Substitutions in an antibody Fv against an Enterovirga lipocalin-like protein

The target is a lipocalin-like protein from Enterovirga. The site combines aromatic and aliphatic side chains on its strands with surrounding loops that carry several acidic residues.

Target sequence: MANHDLADHDLTGIWQGLYSYEGIGPHVGFTATLLETGGALYGMTHEREPWAGSSDLEASLSGLRSGQAVVFTKAYSVQDEAHPPIAYDGTVSADGTEIEGTWMLSTLHRETMSGRFLMSRPERRAVERERALAERR

Starting Fv: VH: EVQLVESGGGLVQPGGSLRLSCAASGFKLSSFIMHWVRQSPGKGLEWVARINARKGDTRYADSVKGRFTISADTSKNTAYLQMNSLRAEDTAIYYCSRMGHVFIGGLPYWGQGTLVTVSS VL: DIQMTQSPILLSASVGDRVTITCRASQDVDSYLAWYQQRTNGSPRLLIYSAAVLASGVPSRFSGSRSGTDFTLTISSLQPEDIADYYCQQYRDDPLTFGAGTKVEIK

Folding the sequences together gives this model.
Amino acid sequence: MANHDLADHDLTGIWQGLYSYEGIGPHVGFTATLLETGGALYGMTHEREPWAGSSDLEASLSGLRSGQAVVFTKAYSVQDEAHPPIAYDGTVSADGTEIEGTWMLSTLHRETMSGRFLMSRPERRAVERERALAERR
Amino acid sequence: EVQLVESGGGLVQPGGSLRLSCAASGFKLSSFIMHWVRQSPGKGLEWVARINARKGDTRYADSVKGRFTISADTSKNTAYLQMNSLRAEDTAIYYCSRMGHVFIGGLPYWGQGTLVTVSS
Amino acid sequence: DIQMTQSPILLSASVGDRVTITCRASQDVDSYLAWYQQRTNGSPRLLIYSAAVLASGVPSRFSGSRSGTDFTLTISSLQPEDIADYYCQQYRDDPLTFGAGTKVEIK
């Protein structure tokens, strides 16, 4: 597969994410900051709790990348029964600008659910062009 | 496995007080937002109050502000609704309910309800 | 406050019929809309949340949909055990508000 010159398929950086439930489109946005090193993925996410009584939620990500496949777990900092860890299973696009896949959770009461997610970042050429312009003053 | 049991309802005169209890089992009450919802023939289902015991956050319907207080005792795994200055329009079946997990919205768990009758 | 206008108030149908109940929010609630079933002498039971997601243990004949601020609950083939009152409820903003309910009966 063609290597992307942002550190050769490096997923390190800031990503904009959306997740959705089965039967409805994307409804909840989040931001993610990823660090990829040696096939390991780490990160932090930020999202707003999606309903009445809303507050900001932070979570950590940890997982692995193998080729274009990524698998990671999202763990909310709140660490209680209402915020179980969430499993993500995704595929990185050929140009390294998108990660798309499924999420799944299970509760202590054996409730399960799943949905889809998309994470994206600007195309590398556009970022490099803007950086070059900024350097010219 | 999740169970919610309301108690404390009864007959009371206008201006009186009652304290409702919601004994929870099968989960830690401190992990979830808890609600009181009432149901009457005249107004149907009406949300009353919510509490996040972990954050200490409470909210009330305008119709009960200043008269009702929601609270929780996490050591007893029990939520409460203190109802003061009761009025005839407060007559209803009172349910406690637990909000879902982070991705599971709505009110998936309800108790069987306790009847409050406010009448001379 | 966000008002939830539910219709019809009474729905009579035969076993096997497709039944549709509608609910309109007075303001945008995104998809933060739930449907409840309540049988005689019972507590409300969550059927649908997030406009279209089936709650755990709910039969697949129940479905929900959204078009803007209009929401529908559909029972694809009415069964005798579906005789109940049905309520919509928004949970986007405080105060949480319910529709007035729809009584479903077998004719």

The binding labels here come from scoring the interfaces of predicted structures, so neither structures nor outcomes are measured. Numbering runs sequentially along each chain. Antibody residues are marked heavy or light, and all others belong to the target. Each candidate is built on and compared with the incumbent, the best design so far.

The first candidate is light Tyr91Met, in CDR-L3, where the tyrosine packs against Trp51 and forms a backbone hydrogen bond with Ala52. Predicted affinity is lower. Methionine keeps that bond but loses Trp51, and neighbouring light Arg92 loses its own bond to Ala52. The ring probably helps seat this loop.

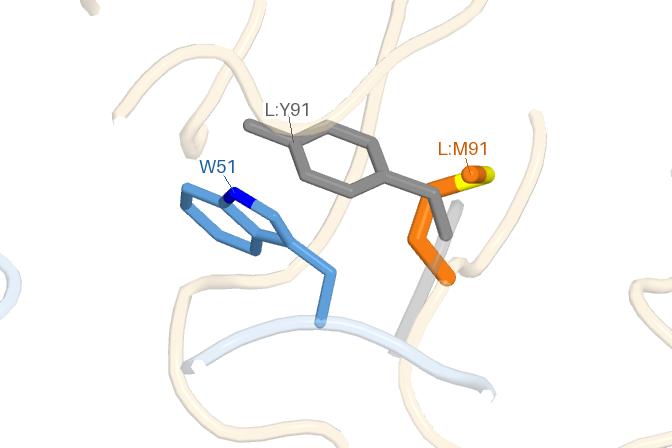
Light Tyr91Met beside Trp51, with the old side chain gray, the new one orange and target residues blue. The close-ups each come from a single predicted structure, whose polar contacts are dashed; the discussion ignores those that don't recur across predictions.

Heavy Ile104Leu changes a CDR-H3 residue that rests on Met113. The substitution is predicted to be advantageous and gives a new incumbent. Leucine only grazes Trp51, while heavy His101 trades Thr107 and a hydrogen bond to Glu81 for packing on Leu105. The contacts do not clearly explain the gain.

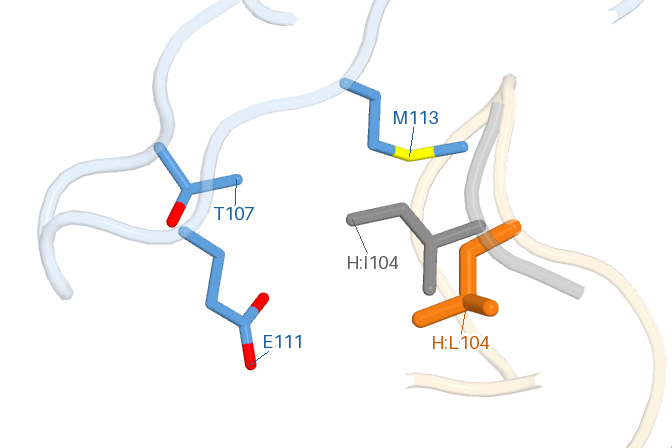
Heavy Ile104Leu with Thr107, Glu111 and Met113.

Heavy His101Phe replaces the CDR-H3 histidine now lying against Ala82 and Leu105. Predicted affinity is lower. Phenylalanine keeps Ala82 and leaves Leu105 for Glu81, Thr107 and Glu111. A wholly nonpolar ring may suit those acidic neighbours less well than histidine.

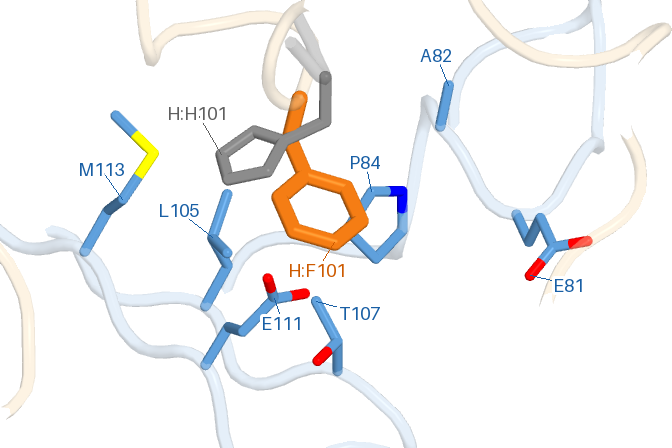
Heavy His101Phe among Glu81, Ala82, Leu105, Thr107 and Glu111.

Next comes heavy Ser31Asn/light Tyr91Trp. The CDR-H1 serine touches Asp80 and Glu81, and the tyrosine holds Trp51 and Ala52. The pair is predicted to be damaging. Asparagine adds a hydrogen bond to Glu81, while tryptophan keeps Trp51 but loses the backbone bond to Ala52. The larger ring may displace the loop, though neither substitution is isolated.

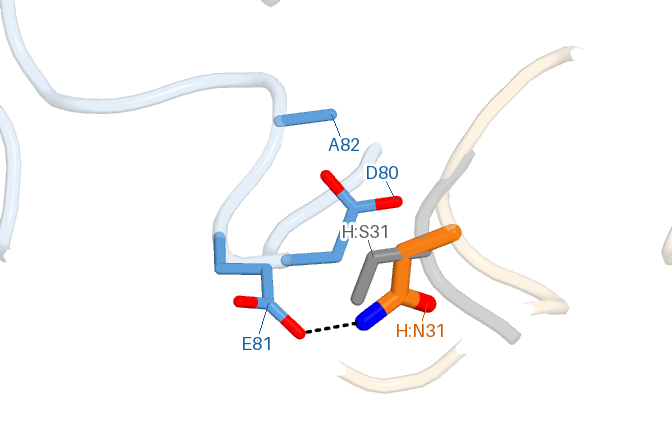
Heavy Ser31Asn near Asp80, Glu81 and Ala82.

Heavy Gly100Ile adds a side chain at a CDR-H3 position with no stable target contact. Predicted affinity is far lower. Isoleucine just brushes Glu111, while heavy His101 loses Leu105 and heavy Val102 loses Tyr76. The loop likely needs glycine's small size or backbone freedom to position its neighbours.

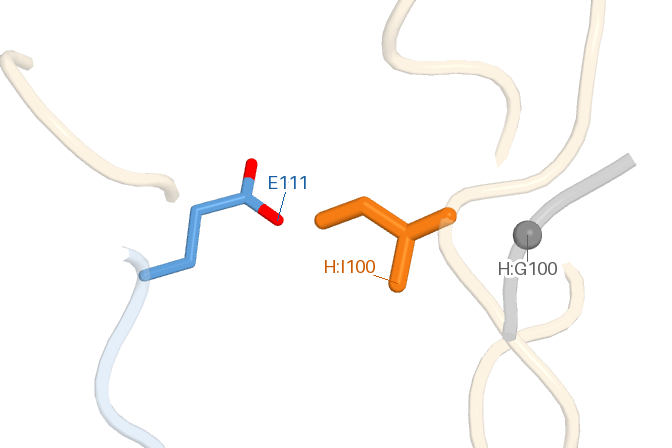
Heavy Gly100Ile near Glu111.

In heavy Phe103Met, the outgoing CDR-H3 ring sits among Tyr19, Tyr21, Ile86, Trp103, Leu105 and Met113, and its backbone hydrogen-bonds to Tyr21. The change is predicted to be tolerated, without displacing the incumbent. Methionine reproduces all these contacts, suggesting that the pocket does not require a ring.

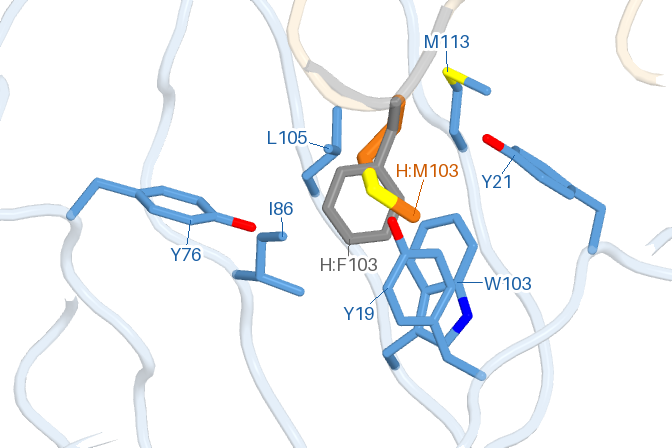
Heavy Phe103Met among Tyr19, Tyr21, Ile86, Trp103, Leu105 and Met113.

Light Tyr32Val shrinks a CDR-L1 residue that leans on Pro50. Predicted affinity is higher, and this candidate becomes the incumbent. Valine touches both Pro50 and Trp51, and heavy His101 regains Thr107. A compact hydrophobic group may fit this target loop more closely.

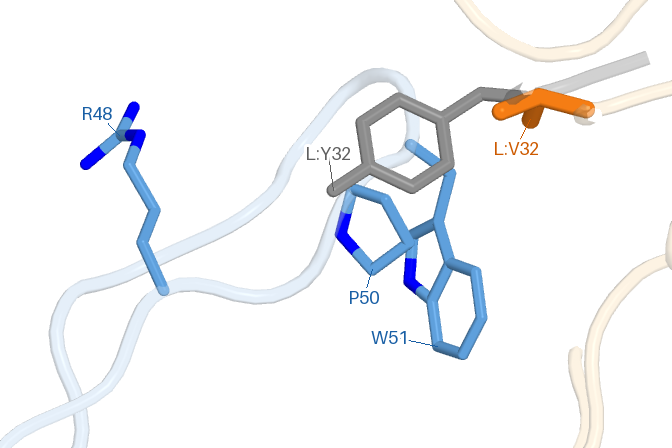
Light Tyr32Val beside Arg48, Pro50 and Trp51.

Heavy Tyr109Phe removes the CDR-H3 hydroxyl that hydrogen-bonds to Glu111. Predicted affinity is about the same, so the incumbent stays. Phenylalanine makes no lasting target contact, which suggests that the bond contributes little.

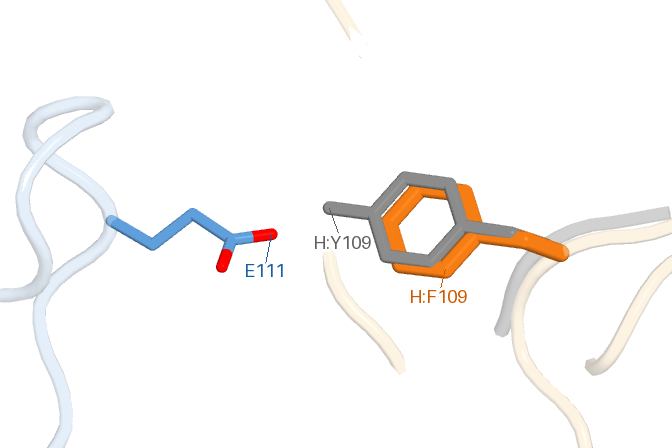
Heavy Tyr109Phe near Glu111.

Heavy Phe103Lys/light Tyr49Phe alters the pocket residue, now packed against Tyr19, Ile86, Trp103 and Leu105, and a framework tyrosine touching Tyr21. This combination is predicted to be advantageous and takes over as incumbent. Lysine keeps the packing and the backbone bond to Tyr21 and adds a salt bridge to Glu47, despite the like charge of Lys74 nearby. Light Phe49 touches Met113 as well as Tyr21, and heavy Leu104 also reaches Met113. Lysine's hydrocarbon stem and charged tip plausibly suit a greasy pocket bordered by an acid, but either substitution could supply the gain.

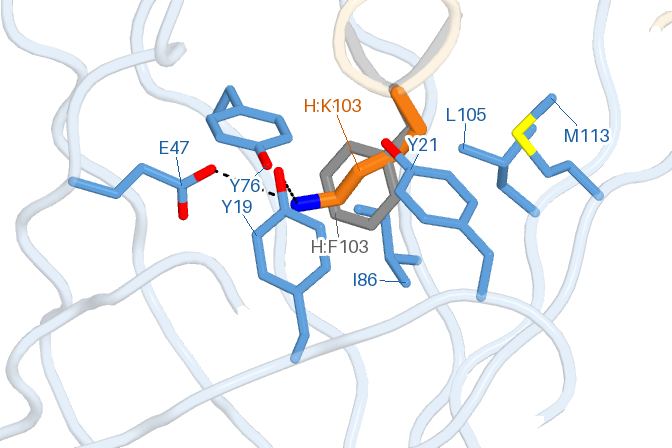
Heavy Phe103Lys with Tyr19, Tyr21, Glu47, Ile86 and Leu105.

Heavy Ser31Asp/light Leu96Ser changes the serine that contacts Asp80 and Glu81, now hydrogen-bonding to the latter's backbone, and a CDR-L3 leucine that skims Ala52. Predicted affinity holds level, and the incumbent remains. Aspartate keeps the serine's contacts despite facing two acids, and light Ser96 has no steady partner. Solvent may soften the repulsion.

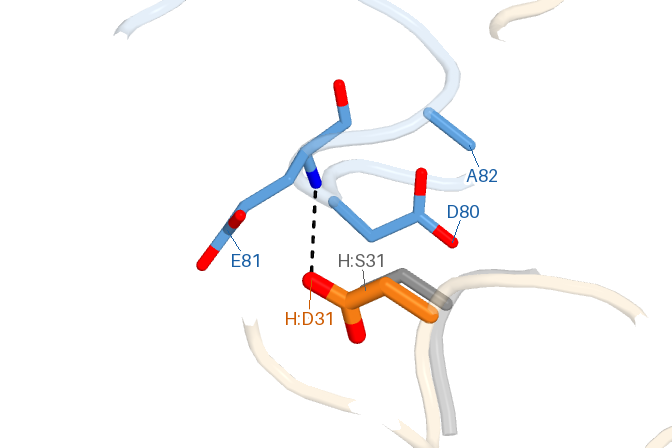
Heavy Ser31Asp beside Asp80, Glu81 and Ala82.

Heavy Arg50Phe, in CDR-H2, replaces an arginine in faint contact with Ala52 and Gly53. It is predicted to be tolerated but is not carried forward. The ring packs on both, and heavy Asn52 gains a hydrogen bond to the Gly53 backbone, while heavy Lys103 loses its Glu47 bridge. These changes may cancel out.

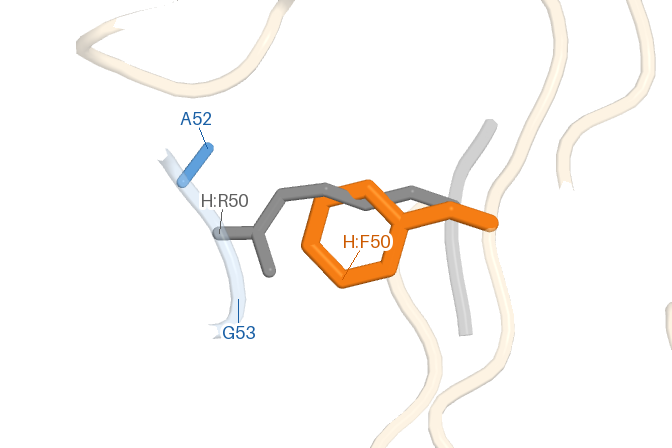
Heavy Arg50Phe next to Ala52 and Gly53.

Heavy Lys28Arg/Ser31Thr changes two CDR-H1 residues that pack on and hydrogen-bond to Glu81, with the serine also touching Asp80. Predicted affinity barely moves, leaving the incumbent in place. Arginine retains only its backbone bond to Glu81, and threonine only the Asp80 contact. Heavy Lys103 gains a salt bridge to Glu49, which may compensate.

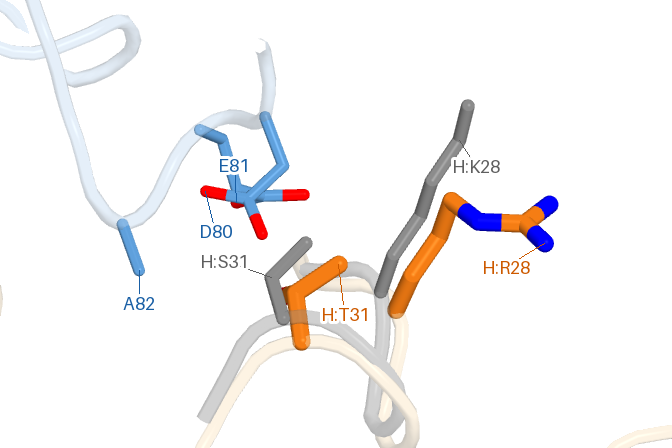
Heavy Lys28Arg/Ser31Thr with Asp80, Glu81 and Ala82.

In heavy Ile33Leu/light Arg92Met, the CDR-H1 isoleucine rests on Gly53, and the CDR-L3 arginine forms a backbone bond with Ala52. Together the substitutions are predicted to be tolerated, and the incumbent stands. Both contacts survive, as one might expect from a conservative swap and a bond that uses no side chain.

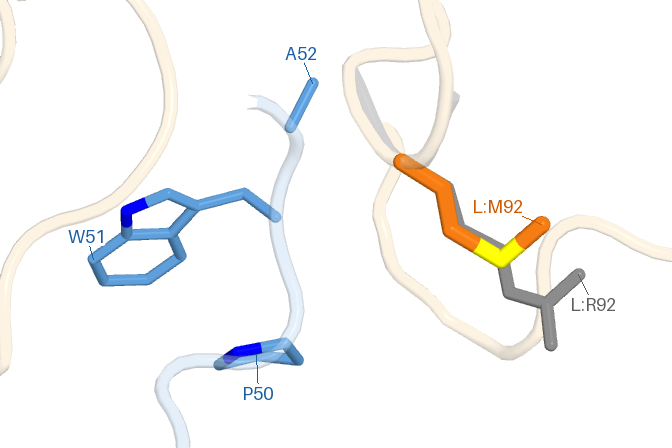
Light Arg92Met near Pro50, Trp51 and Ala52.

Heavy Phe27Arg/Met99Tyr replaces a CDR-H1 ring that grazes Glu81 and a CDR-H3 methionine packed on Trp51. Predicted affinity is lower. Arginine only brushes Glu81 and Leu108, while tyrosine keeps Trp51, adds Ala82 and hydrogen-bonds to Glu49. However, heavy Val102 loses Glu49 and heavy Ile33 loses Gly53. Crowding by the tyrosine or lost support for CDR-H1 could be responsible.

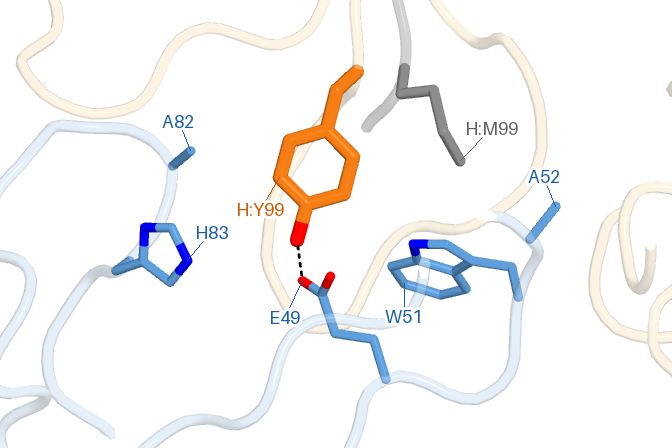
Heavy Met99Tyr among Glu49, Trp51, Ala52, Ala82 and His83.

Light Asp94Met changes a CDR-L3 residue that scarcely meets Ala52. Predicted affinity is essentially unchanged, so aspartate stays. Methionine packs on Ala52 and heavy Lys103 gains polar contacts with Glu49 and Tyr76, perhaps offset by heavy Met99 leaving Trp51 and heavy Ile33 leaving Gly53.

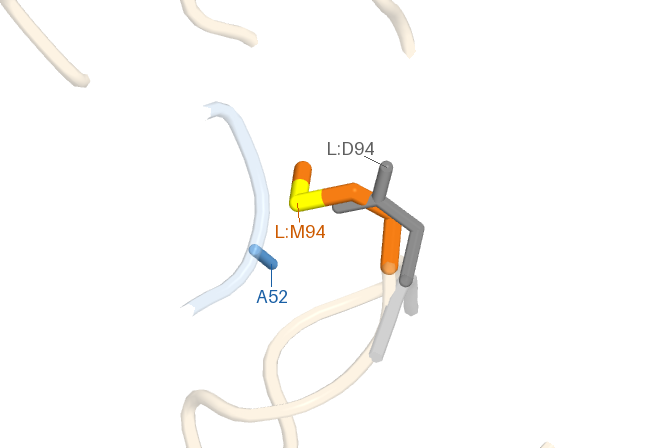
Light Asp94Met beside Ala52.

Heavy Tyr109Phe/light Asp93Gln involves the tyrosine bonded to Glu111 and a CDR-L3 aspartate at the fringe of Ala52. The pair is predicted to be tolerated, with no change of incumbent. The Glu111 bond disappears again and glutamine remains marginal, so both side chains appear peripheral.

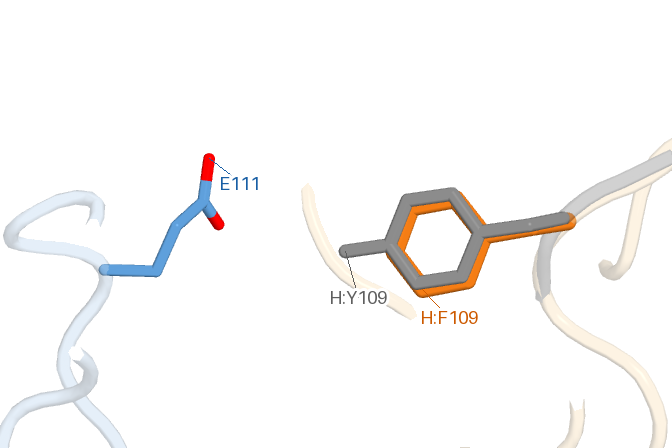
Heavy Tyr109Phe alongside Glu111.

Heavy Val102Tyr/Lys103Phe changes adjacent CDR-H3 residues. Valine packs on Glu49, Tyr76 and His83 with a backbone bond to Ala82, and lysine occupies the pocket and pairs with Glu47. The candidate is predicted to be severely damaging. Tyrosine keeps valine's contacts, reaches Trp51 and Leu57, and hydrogen-bonds to Tyr19 and Glu47. Phenylalanine keeps the pocket packing without the salt bridge, and CDR-H1 loses contacts with Glu81 and Gly53. Since earlier incumbents accommodate heavy Phe103, crowding by the tyrosine is a reasonable suspect, but the effects are not separated.

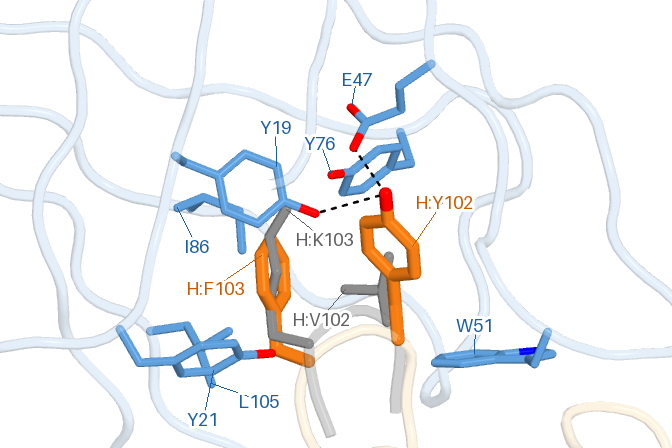
Heavy Val102Tyr/Lys103Phe with Tyr19, Tyr21, Glu47, Trp51, Tyr76, Ile86 and Leu105.

The best design overall carries heavy Phe103Lys/Ile104Leu and light Tyr32Val/Tyr49Phe. Its predicted affinity is far higher than that of the starting Fv, and its interface is modelled with confidence.

Final Fv: VH: EVQLVESGGGLVQPGGSLRLSCAASGFKLSSFIMHWVRQSPGKGLEWVARINARKGDTRYADSVKGRFTISADTSKNTAYLQMNSLRAEDTAIYYCSRMGHVKLGGLPYWGQGTLVTVSS VL: DIQMTQSPILLSASVGDRVTITCRASQDVDSVLAWYQQRTNGSPRLLIFSAAVLASGVPSRFSGSRSGTDFTLTISSLQPEDIADYYCQQYRDDPLTFGAGTKVEIK

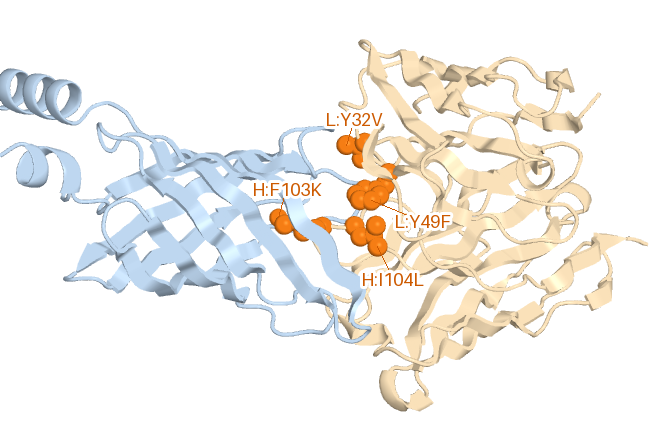
The final complex, with the target pale blue, the binder pale orange and side chains that differ from the start as orange spheres.

The predictions favor an interface centred on CDR-H3: glycine at heavy 100, histidine at heavy 101 against Ala82 and Leu105, compact valine at heavy 102 against Tyr76 and His83, and leucine at heavy 104 near Met113. At heavy 103, they favor a side chain with enough hydrocarbon to pack against Tyr19, Ile86, Trp103 and Leu105. Lysine does this and also reaches Glu47, though its advantage appears only alongside light Phe49, which covers Tyr21 and Met113.

For the loop from Pro50 to Ala52, the predictions favor valine at light 32 and tyrosine at light 91, with backbone bonds from light 91 and 92. CDR-H1 and heavy Arg54 hold the acidic Asp80 and Glu81 edge. Heavy 31, 50 and 109 and light 92 to 94 look permissive.

The models argue against bulk at heavy 100, phenylalanine at heavy 101 and methionine at light 91. Larger rings at heavy 99, heavy 102 and light 91 are also suspect, although each is tried only in a pair. Extra contacts alone do not reliably raise predicted affinity, so preserving the fit of these loops appears to matter more.